# Mutations in a nanobody designed against ribosomal protein S3

The target is 30S ribosomal protein S3 from Gammaproteobacteria, a component of the small ribosomal subunit. The sequence used here may represent a single domain. The site lies in its C-terminal half, where helices and adjoining loops present charged, aromatic and small residues.

Target sequence: MSIAIIVVVSVSGVYFHWWLHVRIKRWVNRDLALSMAADNPAMRDYMLQKLAEAEQQKVAKKDLPGWLQAAADAYPAS

Starting nanobody (VHH) sequence: EVQLVESGGGLVQAGGSLRLSCAASGFTISTYNTYWYRQAPGKEREWVAAITYRGRTYYADSVKGRFTISRDNSKNTVYLQMNSLKPEDTAVYYCNVQRYYYNGGDEHYWGQGTQVTVSS

Co-folded model of the target and the binder:
Amino acid sequence: MSIAIIVVVSVSGVYFHWWLHVRIKRWVNRDLALSMAADNPAMRDYMLQKLAEAEQQKVAKKDLPGWLQAAADAYPAS
Amino acid sequence: EVQLVESGGGLVQAGGSLRLSCAASGFTISTYNTYWYRQAPGKEREWVAAITYRGRTYYADSVKGRFTISRDNSKNTVYLQMNSLKPEDTAVYYCNVQRYYYNGGDEHYWGQGTQVTVSS
């Protein structure tokens, strides 16, 4: 077992931990946005669009629930 | 012509108050959702407050209890009342209005910004 193999496995493990952390954060934010859309498919698409806007505007993590609630309240009534 | 104009900024002592105005022309602001953002020098823009077309209000944690957003439909204007101001509130404040349509269309307008400076 070469030292190079041990190094590659260790670096890959650190990268996977970092990547998983990023994916979990994205999944939590997506779940939050979709939870506000109930079972309305058009509102789900709208809320995902608003989540992307929040990320582009760099809305702070602690403020994201309030911002998304404002976006949900702004959805046009049927 | 569609236009948003922010006003009411200025220099104020810490603990003081200012009221910002976001006056709309060329459209009816009450059918739009209005957001306030701010950007301090060397920092990224951050969301401050929102008022929806339904009249509900939402705030960032950093300003809850100190800032109040409101709308006066007769003047076609949204206000941000800022109380208990702190030096960290120093920034250019922008209003942004948005409207989403059933057909998937949307409208977005930004104002030019108004400077708020809070001295210690």
């Amino acid at each position: 077992m070469s030292i190079a193999i041990i190094v590659v496995v260790s670096v890959s493990g650190v990268y996977f931990h970092w990547w998983l952390h990023v994916r979990i954060k994205r999944w939590v934010n997506r779940d939050l946005a979709l939870s506000m859309a109930a079972d309305n498919p058009a509102m789900r698409d709208y809320m995902l669009q608003k989540l992307a806007e929040a990320e582009q505007q760099k809305v702070a993590k602690k403020d994201l629930p309030g911002w998304l609630q404002a976006a949900a309240d702004a959805y046009p009534a049927s | 012509e569609v236009q948003l104009v922010e006003s009411g900024g200025g220099l104020v002592q810490a603990g003081g108050s200012l009221r910002l105005s976001c006056a709309a022309s060329g459209f009816t602001i009450s059918t739009y959702n209005t957001y306030w953002y701010r950007q301090a020098p060397g920092k990224e823009r951050e969301w401050v407050a929102a008022i929806t077309y339904r009249g509900r209000t939402y705030y960032a944690d950093s300003v809850k209890g100190r800032f109040t957003i409101s709308r006066d439909n007769s003047k076609n204007t949204v206000y941000l009342q800022m109380n208990s101001l702190k030096p960290e509130d120093t920034a250019v404040y922008y209003c942004n209005v948005q409207r989403y349509y059933y057909n998937g269309g949307d409208e977005h307008y930004w104002g030019q910004g108004t400077q708020v400076t809070v001295s210690s």

All structures and binding effects described here are computed predictions, not measurements. Residues are numbered sequentially along each chain rather than by an antibody scheme. Each mutant is made from, and compared with, the best design so far, called the template.

## Y to N at position 102 and G to Y at position 105

Both mutations lie in CDR3 of the starting design, which has no reliable placement on the target and thus no assignable contacts. The mutant ranks far better and becomes the template. N102 grazes target P76, while Y105 makes no consistent contact. These contacts do not explain the gain, and neither mutation can be credited alone.

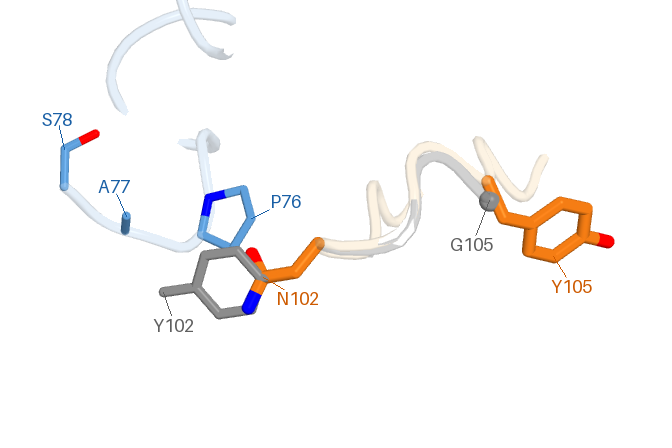
Y to N at position 102 and G to Y at position 105, with old side chains in gray, new ones in orange, and target P76, A77 and S78 in blue. These views use one predicted model apiece and draw its polar contacts as dashes; the description keeps to bonds found in a majority of the models.

## Y to S at position 53

In CDR2, Y53 rests against target A74. With serine here, the design ranks worse. S53 has no lasting contact, and although binder N33 gains a hydrogen bond to the backbone of target A70, binder R45 loses its bond to target Q57. Serine is probably too short to replace the ring's packing.

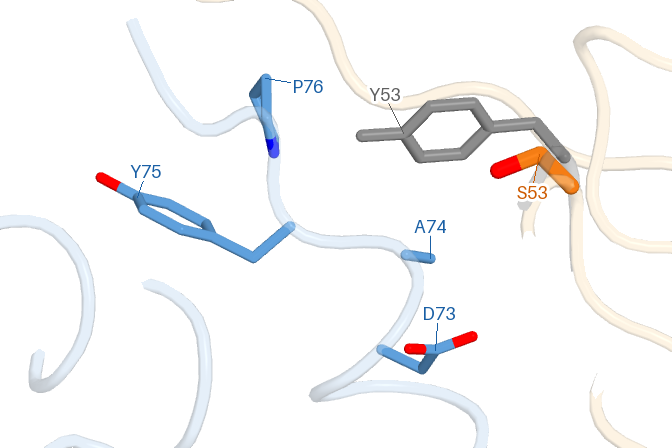
Y to S at position 53, with target D73, A74, Y75 and P76.

## R to N at position 54

R54 of CDR2 lies against target D73, forms a salt bridge with it, and hydrogen bonds to the target backbone at D73 and Y75. The asparagine mutant ranks worse. N54 only brushes D73, and the hydrogen bond to that residue from binder T52 gives way to one from binder Y58. Arginine's reach and positive charge likely suit this acidic spot.

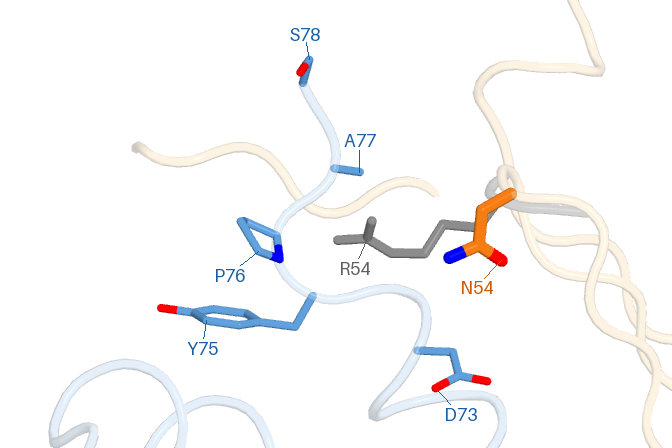
R to N at position 54, with target D73 and Y75 through S78.

## Y to R at position 58

Y58 in CDR2 covers Q69, A70 and D73 on a target helix. This mutant ranks far worse and cannot be placed with confidence. A flexible, charged chain may be a poor substitute for a flat ring on this surface, even with an aspartate nearby.

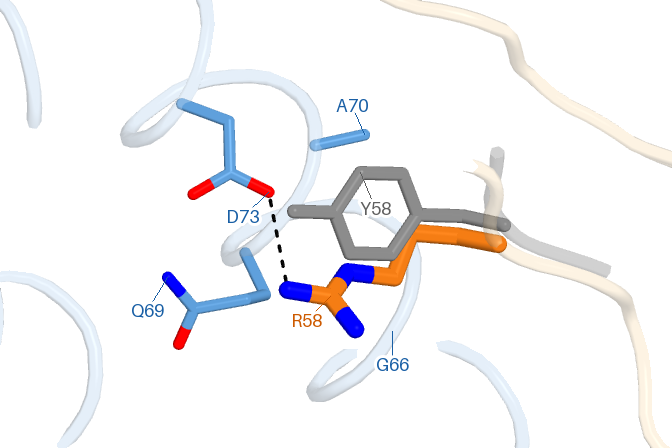
Y to R at position 58, with target G66, Q69, A70 and D73.

## Q to E at position 98

Q98 in CDR3 hydrogen bonds to target K50 and E53. Glutamate ranks worse. E98 forms a salt bridge with K50 but sits near the like-charged E53, and binder D106 loses its own bridge to K50. A neutral amide, able to donate and accept hydrogen bonds, appears better matched to these opposite charges.

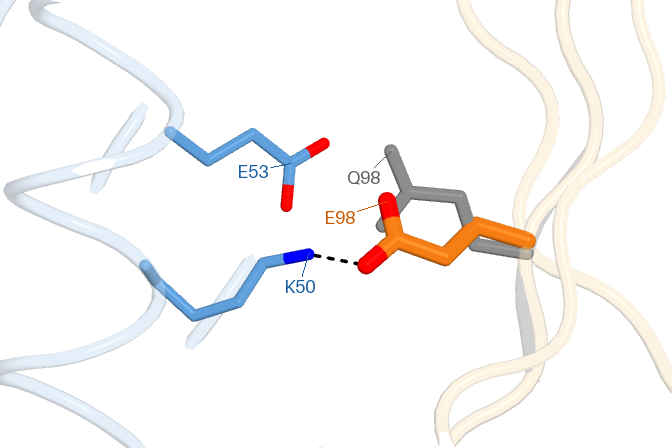
Q to E at position 98, with target K50 and E53.

## T to I at position 52 and Y to A at position 58

T52 in CDR2 touches target A70 and D73 and hydrogen bonds to the latter, while Y58 lies over target Q69, A70 and D73. Together the mutations rank far worse, leaving no dependable model of the complex. Loss of the hydroxyl, loss of the ring, or both could be responsible.

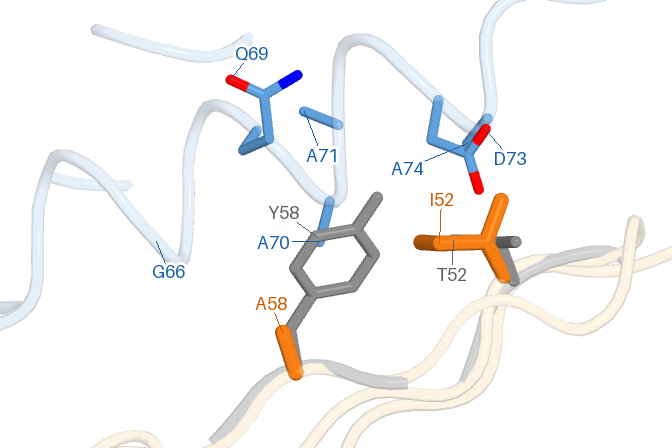
T to I at position 52 and Y to A at position 58, overlaid on the template's pose, with target Q69, A70, D73 and A74.

## T to S at position 52 and Y to S at position 53

In the template, T52 contacts target A70 and hydrogen bonds to target D73, and Y53 meets target A74. The ranking is essentially unchanged, so the template stays. S52 retains the hydrogen bond, and S53 only skims D73 and A74. Binder Y58 gains a hydrogen bond to D73, while binder R54 loses its salt bridge. Since S53 alone ranks worse, S52 seems to compensate, perhaps by letting the loop settle differently.

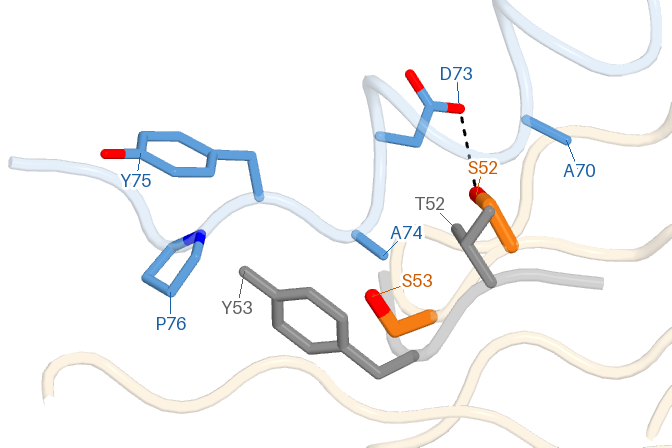
T to S at position 52 and Y to S at position 53, with target A70 and D73 through P76.

## Q to R at position 98 and H to S at position 108

Both CDR3 residues face target K50 and E53, Q98 through hydrogen bonds and H108 through faint contact. The double mutant ranks far worse, and its position on the target becomes uncertain. Arginine may crowd the site or repel K50, but its effect cannot be separated from the loss of histidine.

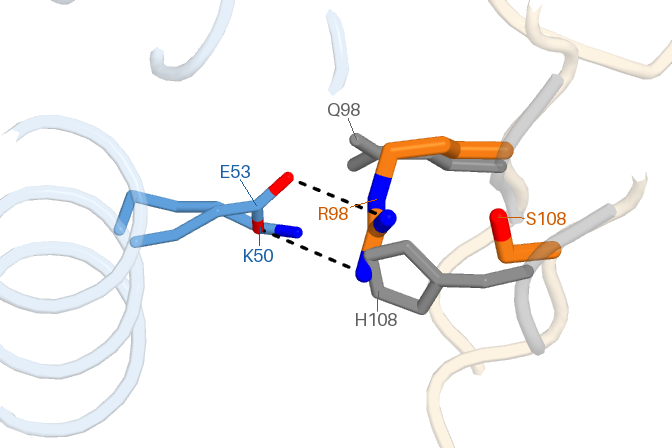
Q to R at position 98 and H to S at position 108, with target K50 and E53.

## Y to K at position 53

Lysine replaces the CDR2 ring that sits against target A74. The result ranks worse. K53 still touches A74 and adds a hydrogen bond to its backbone, while binder Y58 trades contact with target D73 for target G66. The contacts do not clearly explain the drop, though tyrosine may position the loop more favorably.

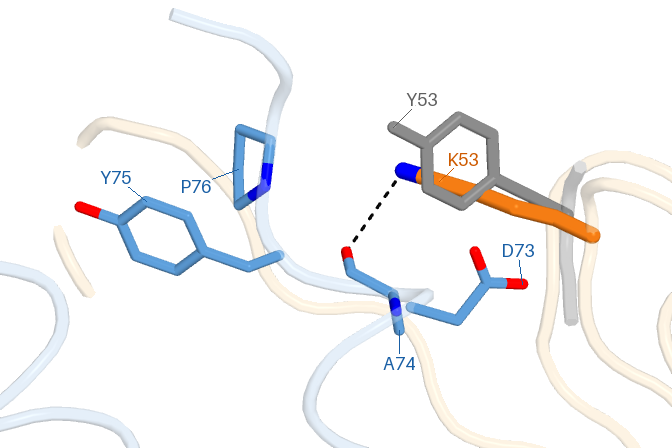
Y to K at position 53, with target D73, A74, Y75 and P76.

## Y to W at position 58

Tryptophan replaces the CDR2 tyrosine lying across target Q69, A70 and D73. The mutant ranks better and is carried forward as the template. W58 keeps those contacts, extends to target G66 and hydrogen bonds to Q69. The small G66 and A70 likely leave a shallow patch on the helix that suits a broad indole ring.

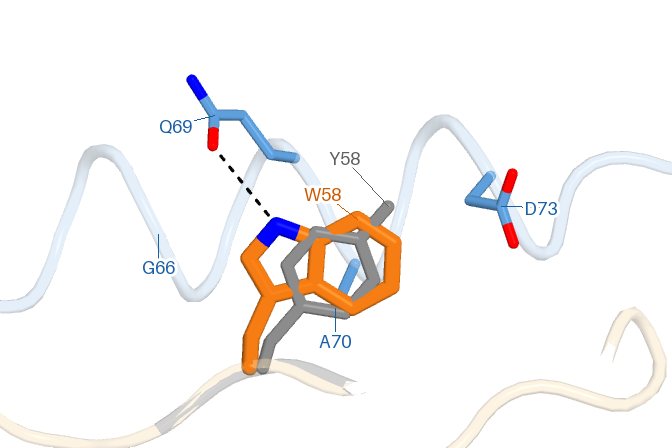
Y to W at position 58, with target G66, Q69, A70 and D73.

## H to D at position 108

H108 of CDR3 makes only glancing contact with target K50 and E53. Aspartate here ranks worse. D108 has no persistent partner, and binder D106 loses both its salt bridge to K50 and its unfavorable proximity to E53. The added negative charge may displace this already acidic stretch of CDR3.

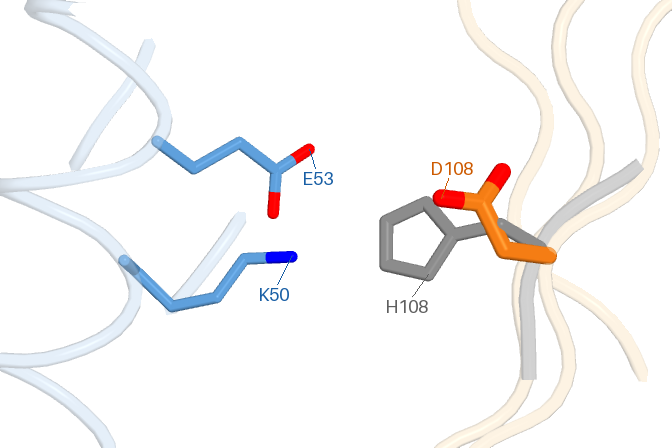
H to D at position 108, with target K50 and E53.

## R to D at position 54

R54 pairs with the carboxylate of target D73 and bonds to the target backbone at D73 and Y75. With the charge reversed, the design ranks far worse and has no credible docked arrangement. Repulsion from D73 would explain why aspartate is more damaging than neutral asparagine.

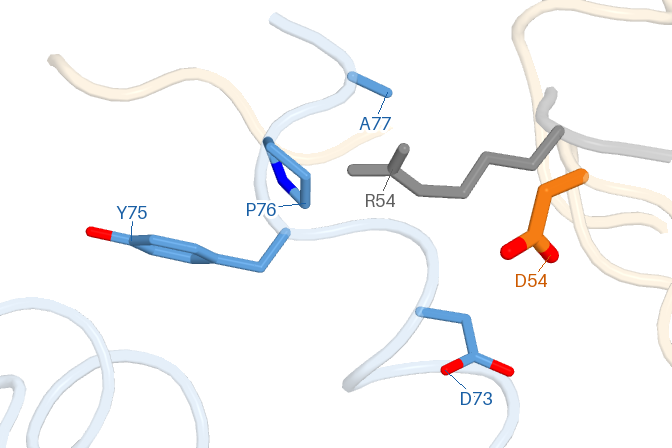
R to D at position 54, with target D73, Y75, P76 and A77.

## N to M at position 102

In the current template, N102 of CDR3 rests on target P76. Methionine ranks about the same and is not retained. M102 reaches target Y75 as well as P76, while binder R45 loses its hydrogen bond to target Q57. These changes may cancel, or the extra packing may matter little.

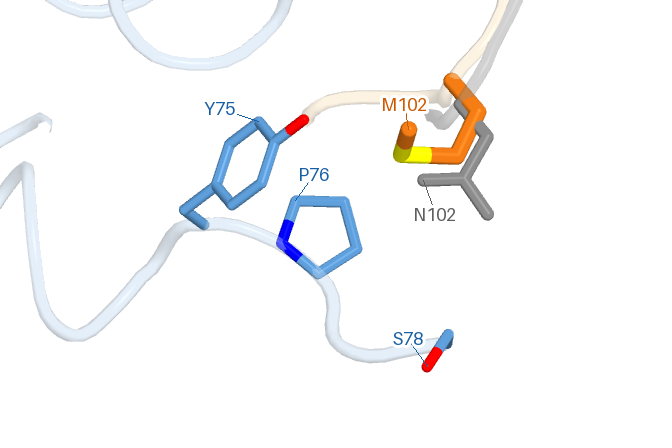
N to M at position 102, with target Y75, P76 and S78.

## T to I at position 52 and R to F at position 54

T52 lies against target A70, D73 and A74 and hydrogen bonds to D73, while R54 supplies a salt bridge to D73 and bonds to the nearby target backbone. This pair of mutations ranks far worse, and no trustworthy pose emerges. The hydrophobic replacements probably deprive D73 of polar partners, although their separate effects are unknown.

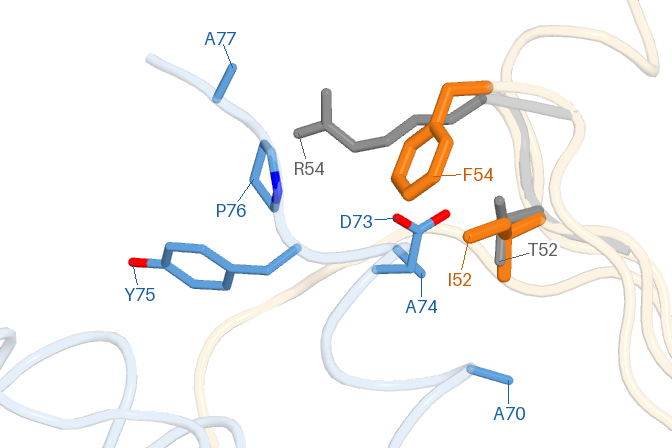
T to I at position 52 and R to F at position 54, overlaid on the template's pose, with target A70 and D73 through A77.

## W to T at position 58 and N to H at position 102

W58 spans target G66, Q69, A70 and D73, with a hydrogen bond to Q69, and N102 touches target P76. The mutant ranks far worse and cannot be reliably positioned. Losing the ring is the likelier cause, given that position 102 tolerates methionine, but histidine is not tested alone.

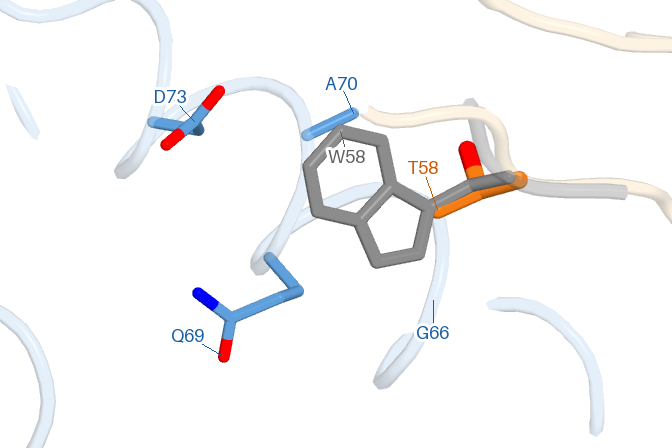
W to T at position 58, with target G66, Q69, A70 and D73.

## N to L at position 33

N33 in CDR1 sits against target A74. Leucine ranks better and is kept. L33 contacts both A70 and A74 of the target, whose methyl groups plausibly favor a nonpolar neighbor. Binder Y35 gains a hydrogen bond to the backbone of target W67, and binder W47 now meets target G66. CDR2 gives up some contacts, including the bond from R54 to the backbone of target Y75.

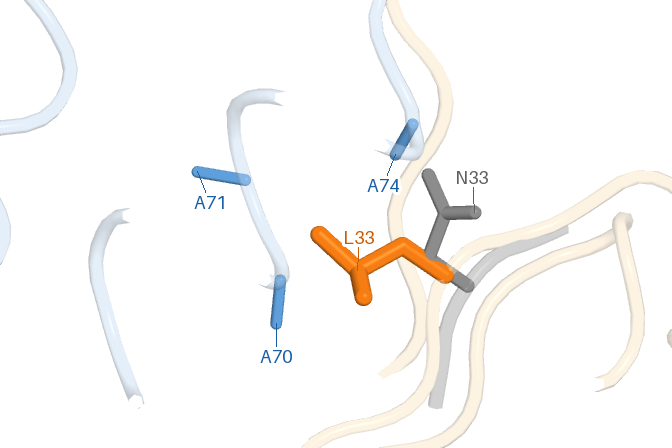
N to L at position 33, with target A70, A71 and A74.

## The final design

The best design overall carries L33, W58, N102 and Y105. It ranks far better than the starting nanobody, and its interface is predicted with moderate confidence.

Final sequence: EVQLVESGGGLVQAGGSLRLSCAASGFTISTYLTYWYRQAPGKEREWVAAITYRGRTWYADSVKGRFTISRDNSKNTVYLQMNSLKPEDTAVYYCNVQRYYNNGYDEHYWGQGTQVTVSS

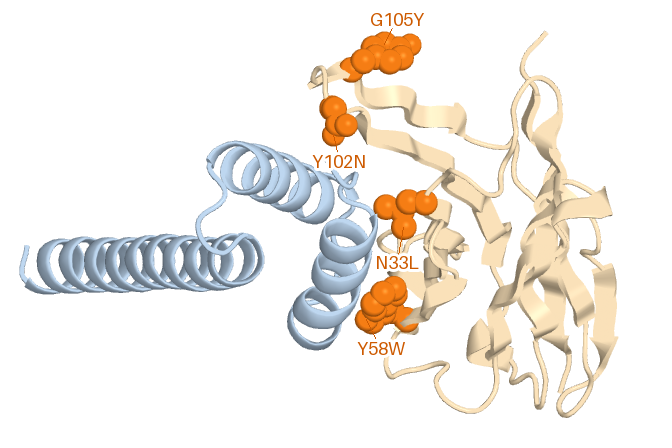
The final complex, with the target in pale blue, the binder in pale orange, and side chains that differ from the start as orange spheres.

## What the target wants from a binder

The predictions favor nonpolar cover over the small helical residues G66, A70 and A74 of the target. On the binder, this means leucine at position 33 and an aromatic ring at 58, preferably tryptophan. Tyrosine at 53 is favored over serine or lysine as single mutations. Binder Y35, Y37 and W47 extend the modelled interface around target W67, and binder Y100 meets target Y46, Y75 and P76, but these positions are untested.

The charged parts of the site call for matched polar partners. Target D73 favors arginine at binder position 54 and, apparently, a small hydroxyl side chain at 52. Target K50 and E53 favor neutral glutamine at binder position 98. Position 102 accepts asparagine or methionine, while the benefit of introducing N102 and Y105 together remains unexplained.

Predicted binding suffers with acidic residues at binder positions 54, 98 or 108, and in every mutant lacking a ring at 58. Isoleucine at 52, phenylalanine at 54 and arginine at 98 also appear best avoided, though the evidence against them comes only from paired mutations.